Student: The target is a probable sensory transduction system regulatory protein from Rhodopirellula.

Target sequence: MRTMKVLVIEDDPEFCEILVRSLSTWGHFPTAAFNWFSVMRVLASDRFDLIVTDIETPTGNALNAFDFLNNDDRIRAIPKIVISGQSGQDVERACLVIGAKYIRKSPTCVADLKLEIEAMNLVT

Starting minibinder: MSEFAHPPRVLVQMLKYFLKIAKSVKGNPKKFSDFKKELRELIEFFKEQGLSEEDYQEAKKELESI

Predicted complex (target, then binder):
């Protein structure tokens, strides 16, 4: 199992804790960011192997942010997984544009996240 | 150690983007003040992480222009 440093962008404290605890249980090193100011600080000072993000926070939108941030090759190269309560063809297309896998928030989304991470390890 | 021993250029440019977002919330004085304060702290943090003096002064000037 390949250990990864994972940036988790989620402003809901309870769901963020679930993601962080799950990633830690799976043997990864999660770092949580609750807003886009924290994301900017963390990206300035550390490196990540995976980004797991919600779409909307009070301070910004991940789809717009990564459309801009992906102009840096090193940030573009980081795999991204979007977990969101938003759904529909437009949302899924926007995730593809920023190079992100889409997972709908549901009772199974943590299990779906595990499967996506395992699929990444098989490719890499 | 890390290729991000100092902020990547794109993160510095994204501060200008957040300054535009700050202007869009000027109709709410508390949100505007809170947003501006967070940006000021972020600029200082970037300076600590190795942001060039030129970029630092540019970012500070732009923040105070709003």
């Amino acid at each position: 199992m390949r250990t990864m440093k994972v940036l988790v962008i989620e402003d809901d404290p309870e769901f963020c804790e679930i993601l962080v605890r799950s990633l830690s249980t799976w043997g990864h090193f999660p770092t949580a960011a609750f807003n886009w100011f924290s994301v900017m600080r963390v990206l300035a000072s550390d490196r990540f192997d995976l980004i797991v993000t919600d779409i909307e926070t009070p301070t910004g939108n991940a789809l717009n942010a990564f459309d801009f941030l992906n102009n840096d090759d090193r940030i573009r190269a980081i795999p991204k997984i979007v977990i969101s309560g938003q759904s529909g063809q437009d949302v899924e297309r926007a995730c593809l544009v920023i190079g992100a896998k889409y997972i709908r928030k549901s009772p199974t989304c943590v299990a779906d996240l595990k499967l996506e991470i395992e699929a990444m390890n098989l490719v890499t | 150690m890390s290729e991000f021993a100092h902020p990547p250029r794109v993160l510095v440019q994204m501060l200008k983007y957040f300054l535009k977002i700050a202007k869009s919330v000027k109709g709410n004085p508390k949100k505007f003040s809170d947003f501006k304060k967070e940006l000021r702290e972020l600029i200082e943090f970037f300076k600590e992480q190795g942001l060039s003096e030129e970029d630092y002064q540019e970012a500070k000037k732009e923040l105070e222009s709003i």

Tutor: Every structure and outcome here comes from prediction rather than measurement.

Student: The first mutant changes the binder's S to N at position 2, F to G at position 4 and M to L at position 14. S2 grazes target R47, F4 rests against target R47 and R74, and M14 meets target M40, A65, F68 and L69. Do these edits weaken binding?

Tutor: Yes, they are predicted to. N2 has no lasting contact and G4 only brushes target S45, while L14 keeps the same partners. Binder P8 and Y17 gain contacts with target D72 and N64, respectively. Losing the F4 ring may be the cost, but the edits aren't separated. The starting design remains our template, the best so far, on which each mutant is built.

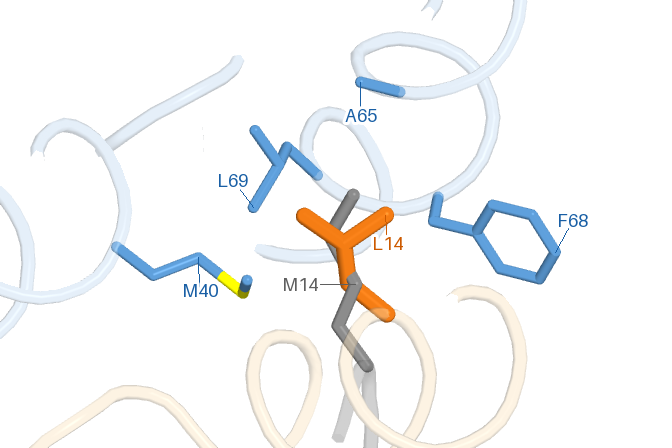
M to L at position 14 near target M40, A65, F68 and L69, with the old side chain gray, the new one orange and target residues blue. In every panel, a dashed line is a polar contact in that particular model; only those that persist from model to model count as bonds in the text.

Student: Next is K to Y at position 31, in the binder's second helix, where lysine has no stable target contact. Does binding improve over the template?

Tutor: No, predicted binding declines. Tyrosine finds no stable partner either, so the contacts don't explain the loss.

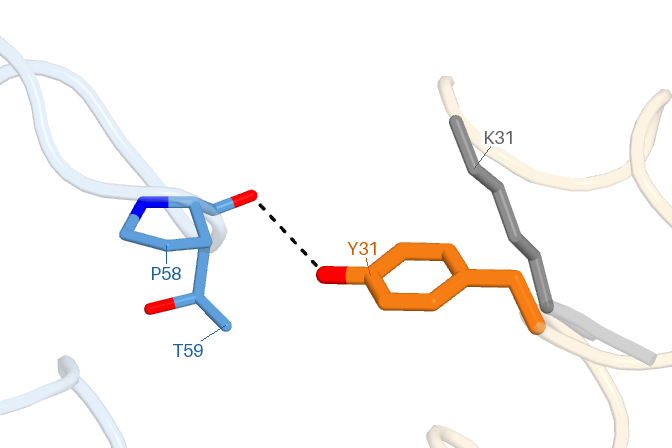
K to Y at position 31, with target P58 and T59.

Student: Binder F45, in the same helix, lies against target R41. Is F to Q at position 45 a neutral edit?

Tutor: No, it's predicted to be highly detrimental, and the binder can't be placed with confidence. A flat, nonpolar ring probably covers the arginine side chain in a way that flexible, polar glutamine cannot.

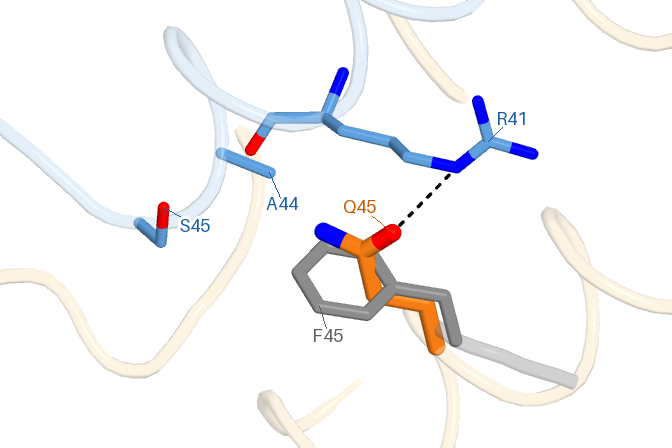
F to Q at position 45, with target R41, A44 and S45.

Student: What's the verdict on E to K at position 38, where the second-helix glutamate touches target F37?

Tutor: Unfavourable, with weaker predicted binding. Lysine still touches F37, and binder P8 picks up target R74. The positive charge may be unwelcome near target R41.

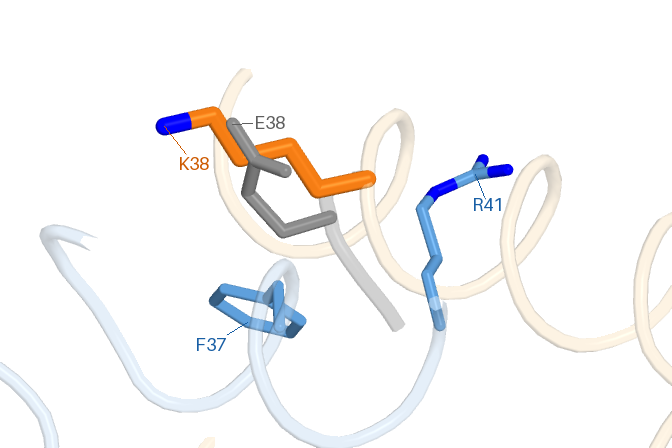
E to K at position 38, with target F37 and R41.

Student: Now take L to M at position 11, E to M at position 38 and E to Q at position 41. L11, in the first helix, contacts target M40, L43 and A44, E38 meets target F37, and E41 grazes target R41. Is this mutant predicted to bind more strongly?

Tutor: Yes, it appears to, and it becomes the template. M11 has no lasting contact, while M38 and Q41 keep their predecessors' partners. Binder H6 now lies against target M40 and hydrogen-bonds to its backbone, and the binder's F4 backbone bonds to target R74, though binder F46 loses target A44. Methionine may suit the F37 ring better than a charged residue does, but no single edit can take the credit.

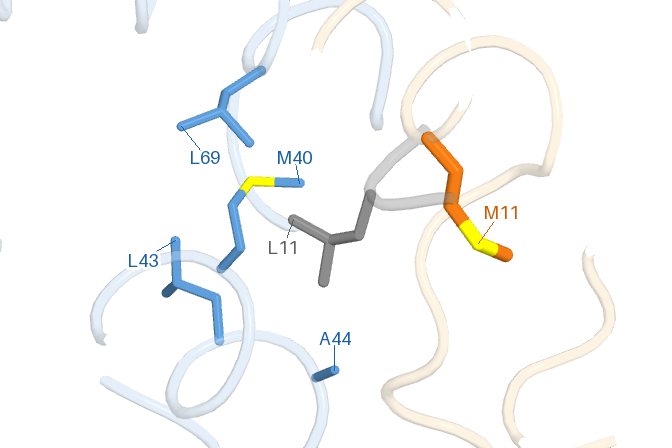
L to M at position 11, with target M40, L43, A44 and L69.

Student: Another mutant combines V to I at position 10, Y to I at position 17 and F to H at position 45. In the first helix, V10 touches target L69, N71 and D72, while Y17 touches target N64 and F68 and hydrogen-bonds to the target's N61 backbone. F45 covers target R41 and A44. Is it a stronger binder than the template?

Tutor: No, it's predicted to be far weaker, with no reliable binding arrangement. Extra bulk at 10, the lost ring and hydroxyl at 17, or a more polar ring at 45 could each be responsible.

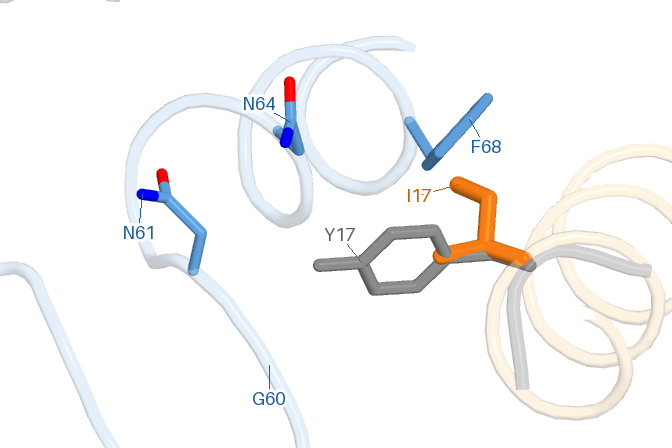
Y to I at position 17, laid onto the template's pose, with target G60, N61, N64 and F68.

Student: Binder F35, in the second helix, contacts target F37 and T59. Does F to N at position 35 weaken binding?

Tutor: No, predicted binding looks unaffected, and the template stays. N35 keeps only T59. Target F37 also loses binder F18 and L39 but gains binder Q41 and F45, so repacking may compensate.

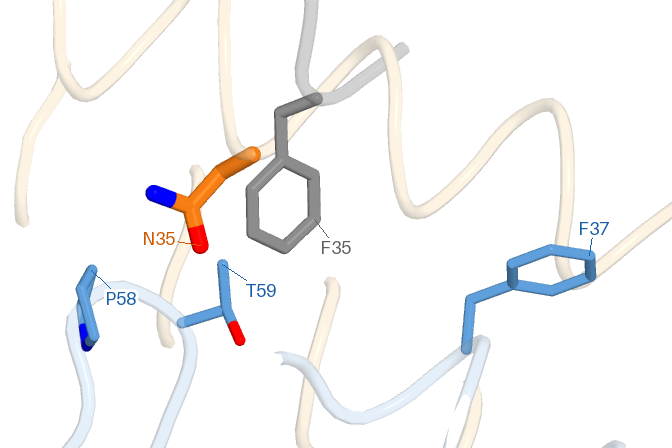
F to N at position 35, with target F37, P58 and T59.

Student: What about V to T at position 10 alone, where valine meets target L69, N71 and D72? Does binding improve over the template?

Tutor: No, predicted binding declines sharply, and the binder's placement becomes uncertain. Threonine has nearly valine's shape, so the likely cost is burying a hydroxyl against the nonpolar target L69.

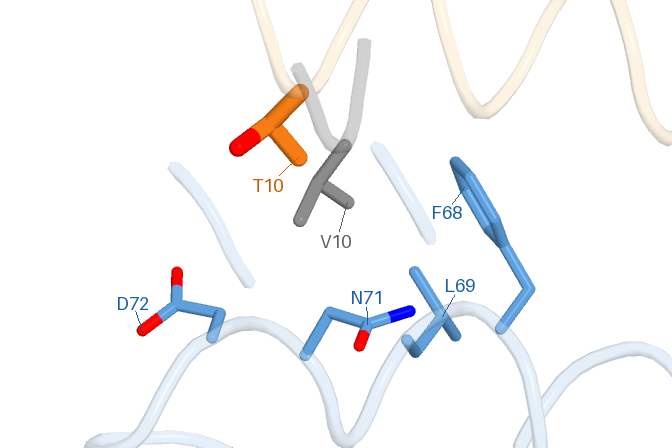
V to T at position 10, with target F68, L69, N71 and D72.

Student: A5, in the binder's opening loop, only skims target A44, D72 and R74. Is A to L at position 5 neutral for binding?

Tutor: No, it's very detrimental in the prediction, which yields no convincing complex. Leucine may be too bulky for the loop to settle against the target.

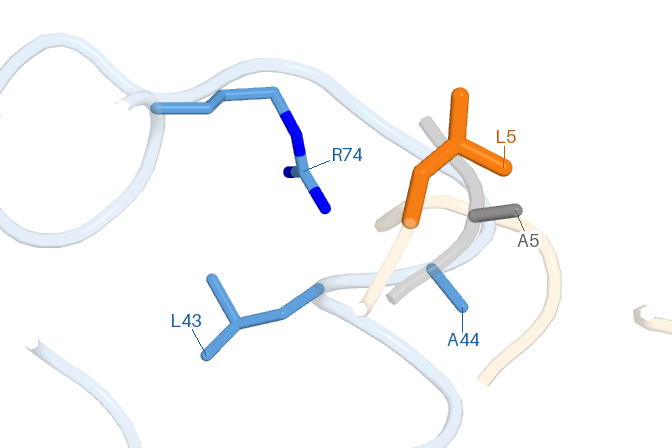
A to L at position 5, laid onto the template's pose, with target L43, A44 and R74.

Student: What's the verdict on F to W at position 45, where phenylalanine covers target R41 and A44?

Tutor: Unfavourable, with much weaker predicted binding and no dependable pose. Being aromatic apparently isn't enough, and the larger double ring probably doesn't fit.

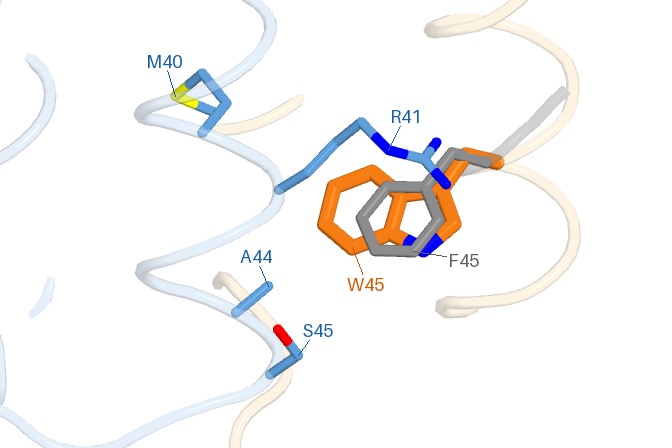
F to W at position 45, with target M40, R41, A44 and S45.

Student: The binder's loop residue H6 touches target M40 and L43 and hydrogen-bonds to the M40 backbone. Is the mutant with H to F at position 6 predicted to bind more strongly?

Tutor: Yes, it appears stronger, and it becomes the template. F6 gives up that bond but reaches target M40, L43, A44, L69 and I75. The binder's F4 backbone also switches its hydrogen bond from target R74 to A44. Filling this hydrophobic patch seems worth more than histidine's polar contact.

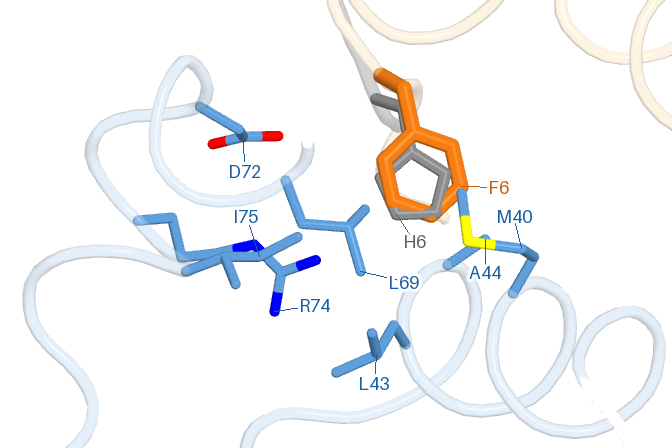
H to F at position 6, with target M40, L43, A44, L69 and I75.

Student: Consider E to L at position 3, Q to M at position 41 and F to Y at position 45. In the loop, E3 brushes target A44. Q41 now has no stable partner, and F45 covers target R41 and A44. Is this a stronger binder than the template?

Tutor: No, it's predicted to be equivalent, so the edits aren't kept. L3 touches target S45 and forms a backbone hydrogen bond with target A44. M41 and Y45 both reach target F37, and Y45 retains target R41, but binder F6 loses target I75. Gains and losses may cancel. Tyrosine, close to phenylalanine in shape, seems tolerable in this company.

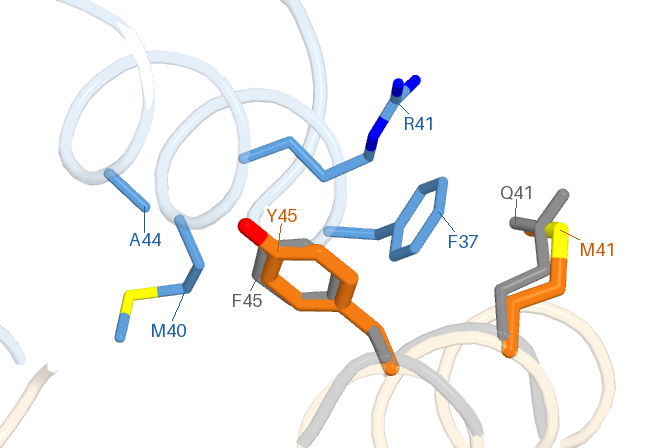
F to Y at position 45 and Q to M at position 41, with target F37, M40, R41 and A44.

Student: Binder Y17 lies against target N64 and F68 and bonds to the target's N61 backbone. Does Y to T at position 17 weaken binding?

Tutor: Yes, in the prediction it does. T17 keeps only F68, while binder V10 loses target D72 and binder M14 loses target A65. Threonine is probably too short to span the surface that tyrosine covers.

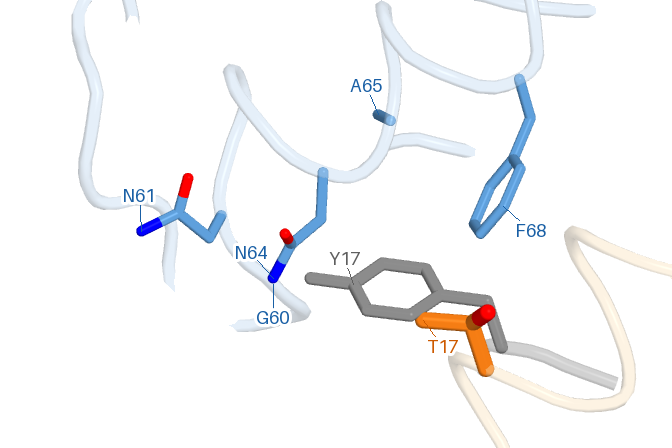
Y to T at position 17, with target G60, N61, N64, A65 and F68.

Student: With V to W at position 10, replacing the valine against target L69, N71 and D72, does binding improve over the template?

Tutor: No, predicted binding falls steeply, and no trustworthy pose emerges. The site is probably too tight for tryptophan. Together with the threonine result, this suggests that both size and polarity matter.

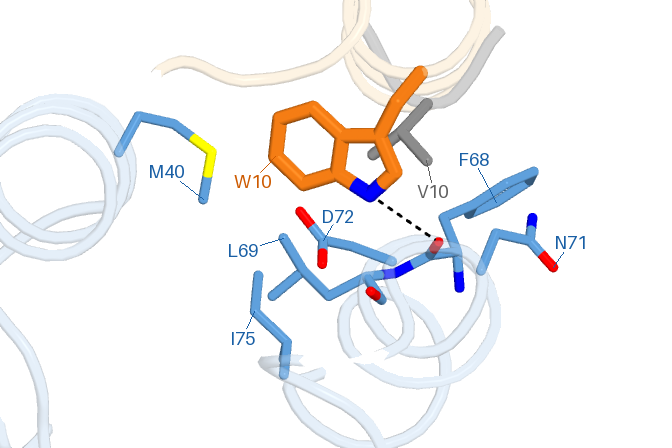
V to W at position 10, with target F68, L69, N71 and D72.

Student: Q to E at position 41 restores the starting residue, replacing a glutamine with no lasting target contact. Is that neutral?

Tutor: No, it's predicted to be highly beneficial, and this becomes the template. E41 only grazes target R41, but opposite charges can attract without close packing, which may explain some of the gain. Elsewhere, binder Y17 gains target A65, binder F18 gains target M40, and the binder's F4 backbone bond returns from target A44 to R74.

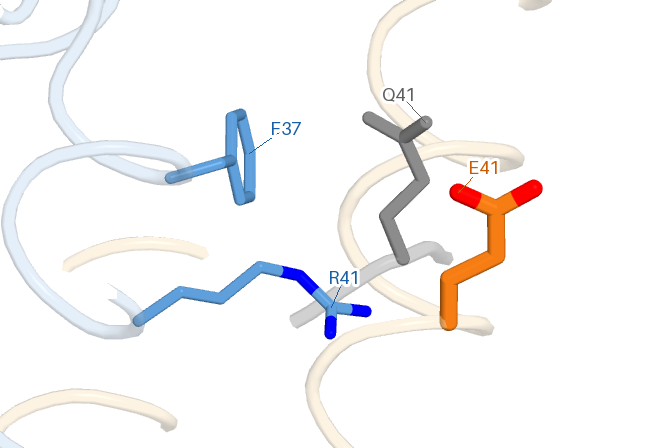
Q to E at position 41, with target F37 and R41.

Student: Binder F4 lies across target A44, S45, D46, R47 and R74, with its backbone bonded to R74. What's the verdict on F to Y at position 4?

Tutor: Neutral. Predicted binding is unchanged, and so is the template. Y4 keeps all those contacts, suggesting that the hydroxyl adds little to what the ring provides.

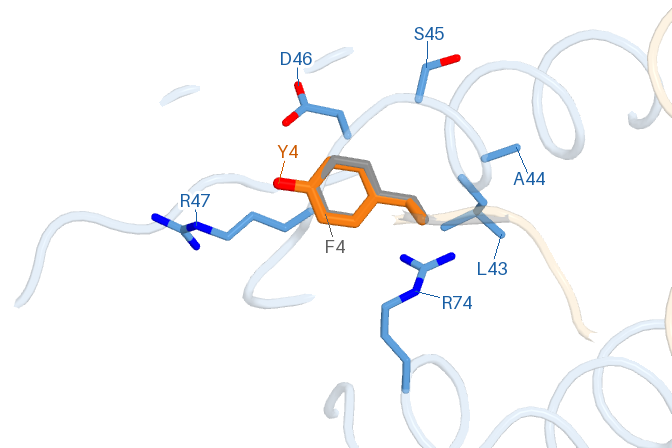
F to Y at position 4, with target A44, S45, D46, R47 and R74.

Student: Q13, in the binder's first helix, touches target F68 and hydrogen-bonds to target N71. Is the mutant with Q to M at position 13 predicted to bind more strongly?

Tutor: No, it appears comparable, so glutamine stays. M13 rests against both residues, perhaps making up in packing for the lost hydrogen bond.

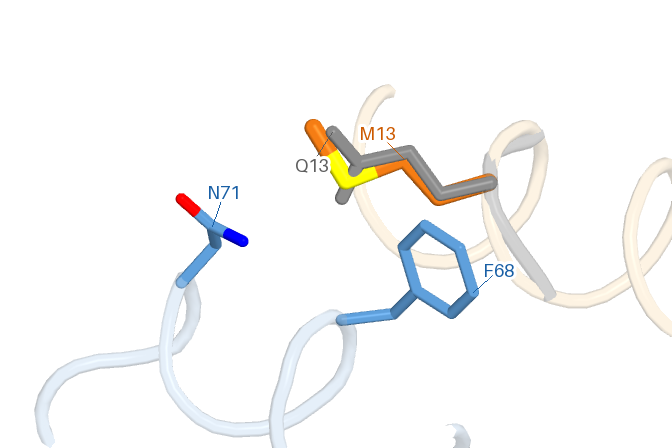
Q to M at position 13, with target F68 and N71.

Student: Binder A5 now skims target A44 and D72. Does A to T at position 5 give a stronger binder than the template?

Tutor: No, an equivalent one by prediction, so alanine stays. T5 just brushes D72. Binder S2, E3 and F4 gain contacts with target A44, while F4 loses its bond to target R74 and binder F6 loses target L69. The loop seems able to adjust to this modest side chain.

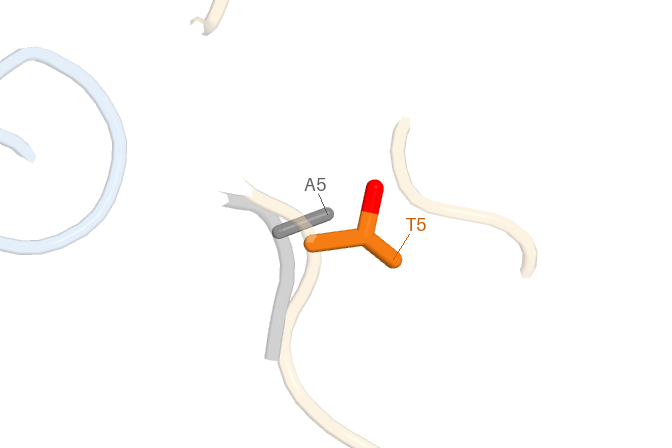
A to T at position 5, with no target residue close enough to be drawn.

Student: Which design comes out best overall?

Tutor: The current template, predicted to bind far better than the start, with a confidently modelled interface. It carries H to F at position 6, L to M at position 11 and E to M at position 38.

Final sequence: MSEFAFPPRVMVQMLKYFLKIAKSVKGNPKKFSDFKKMLRELIEFFKEQGLSEEDYQEAKKELESI

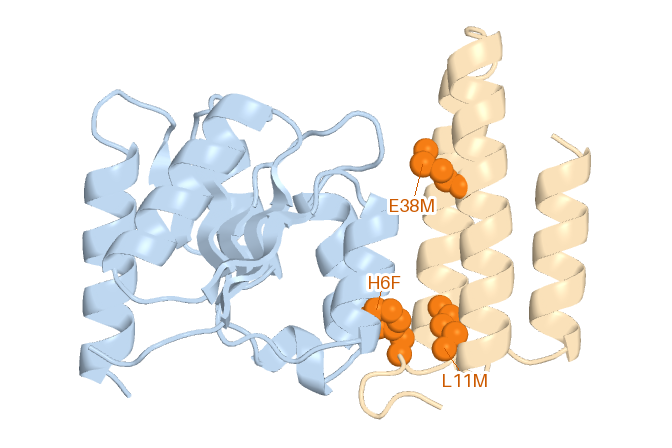
The whole final complex, with the target pale blue, the binder pale orange and side chains that differ from the start as orange spheres.

Student: So what does this target want from a binder?

Tutor: The predictions favour well-fitted nonpolar side chains over target F37, M40, L43, F68 and L69. In the binder's loop, that means phenylalanine at 6, supported by phenylalanine or tyrosine at 4. In the first helix, they favour small, nonpolar valine at 10 and tyrosine's reach at 17, with M14 and F18 packing alongside. In the second, they favour glutamate at 41 and a phenylalanine-sized ring at 45, both near target R41, while binder M38, L39 and L42 cover target F37.

Binder positions 13 and 35 allow some freedom. The predictions argue against leucine at 5, threonine or tryptophan at 10, threonine at 17, tyrosine at 31, lysine at 38, and glutamine or tryptophan at 45.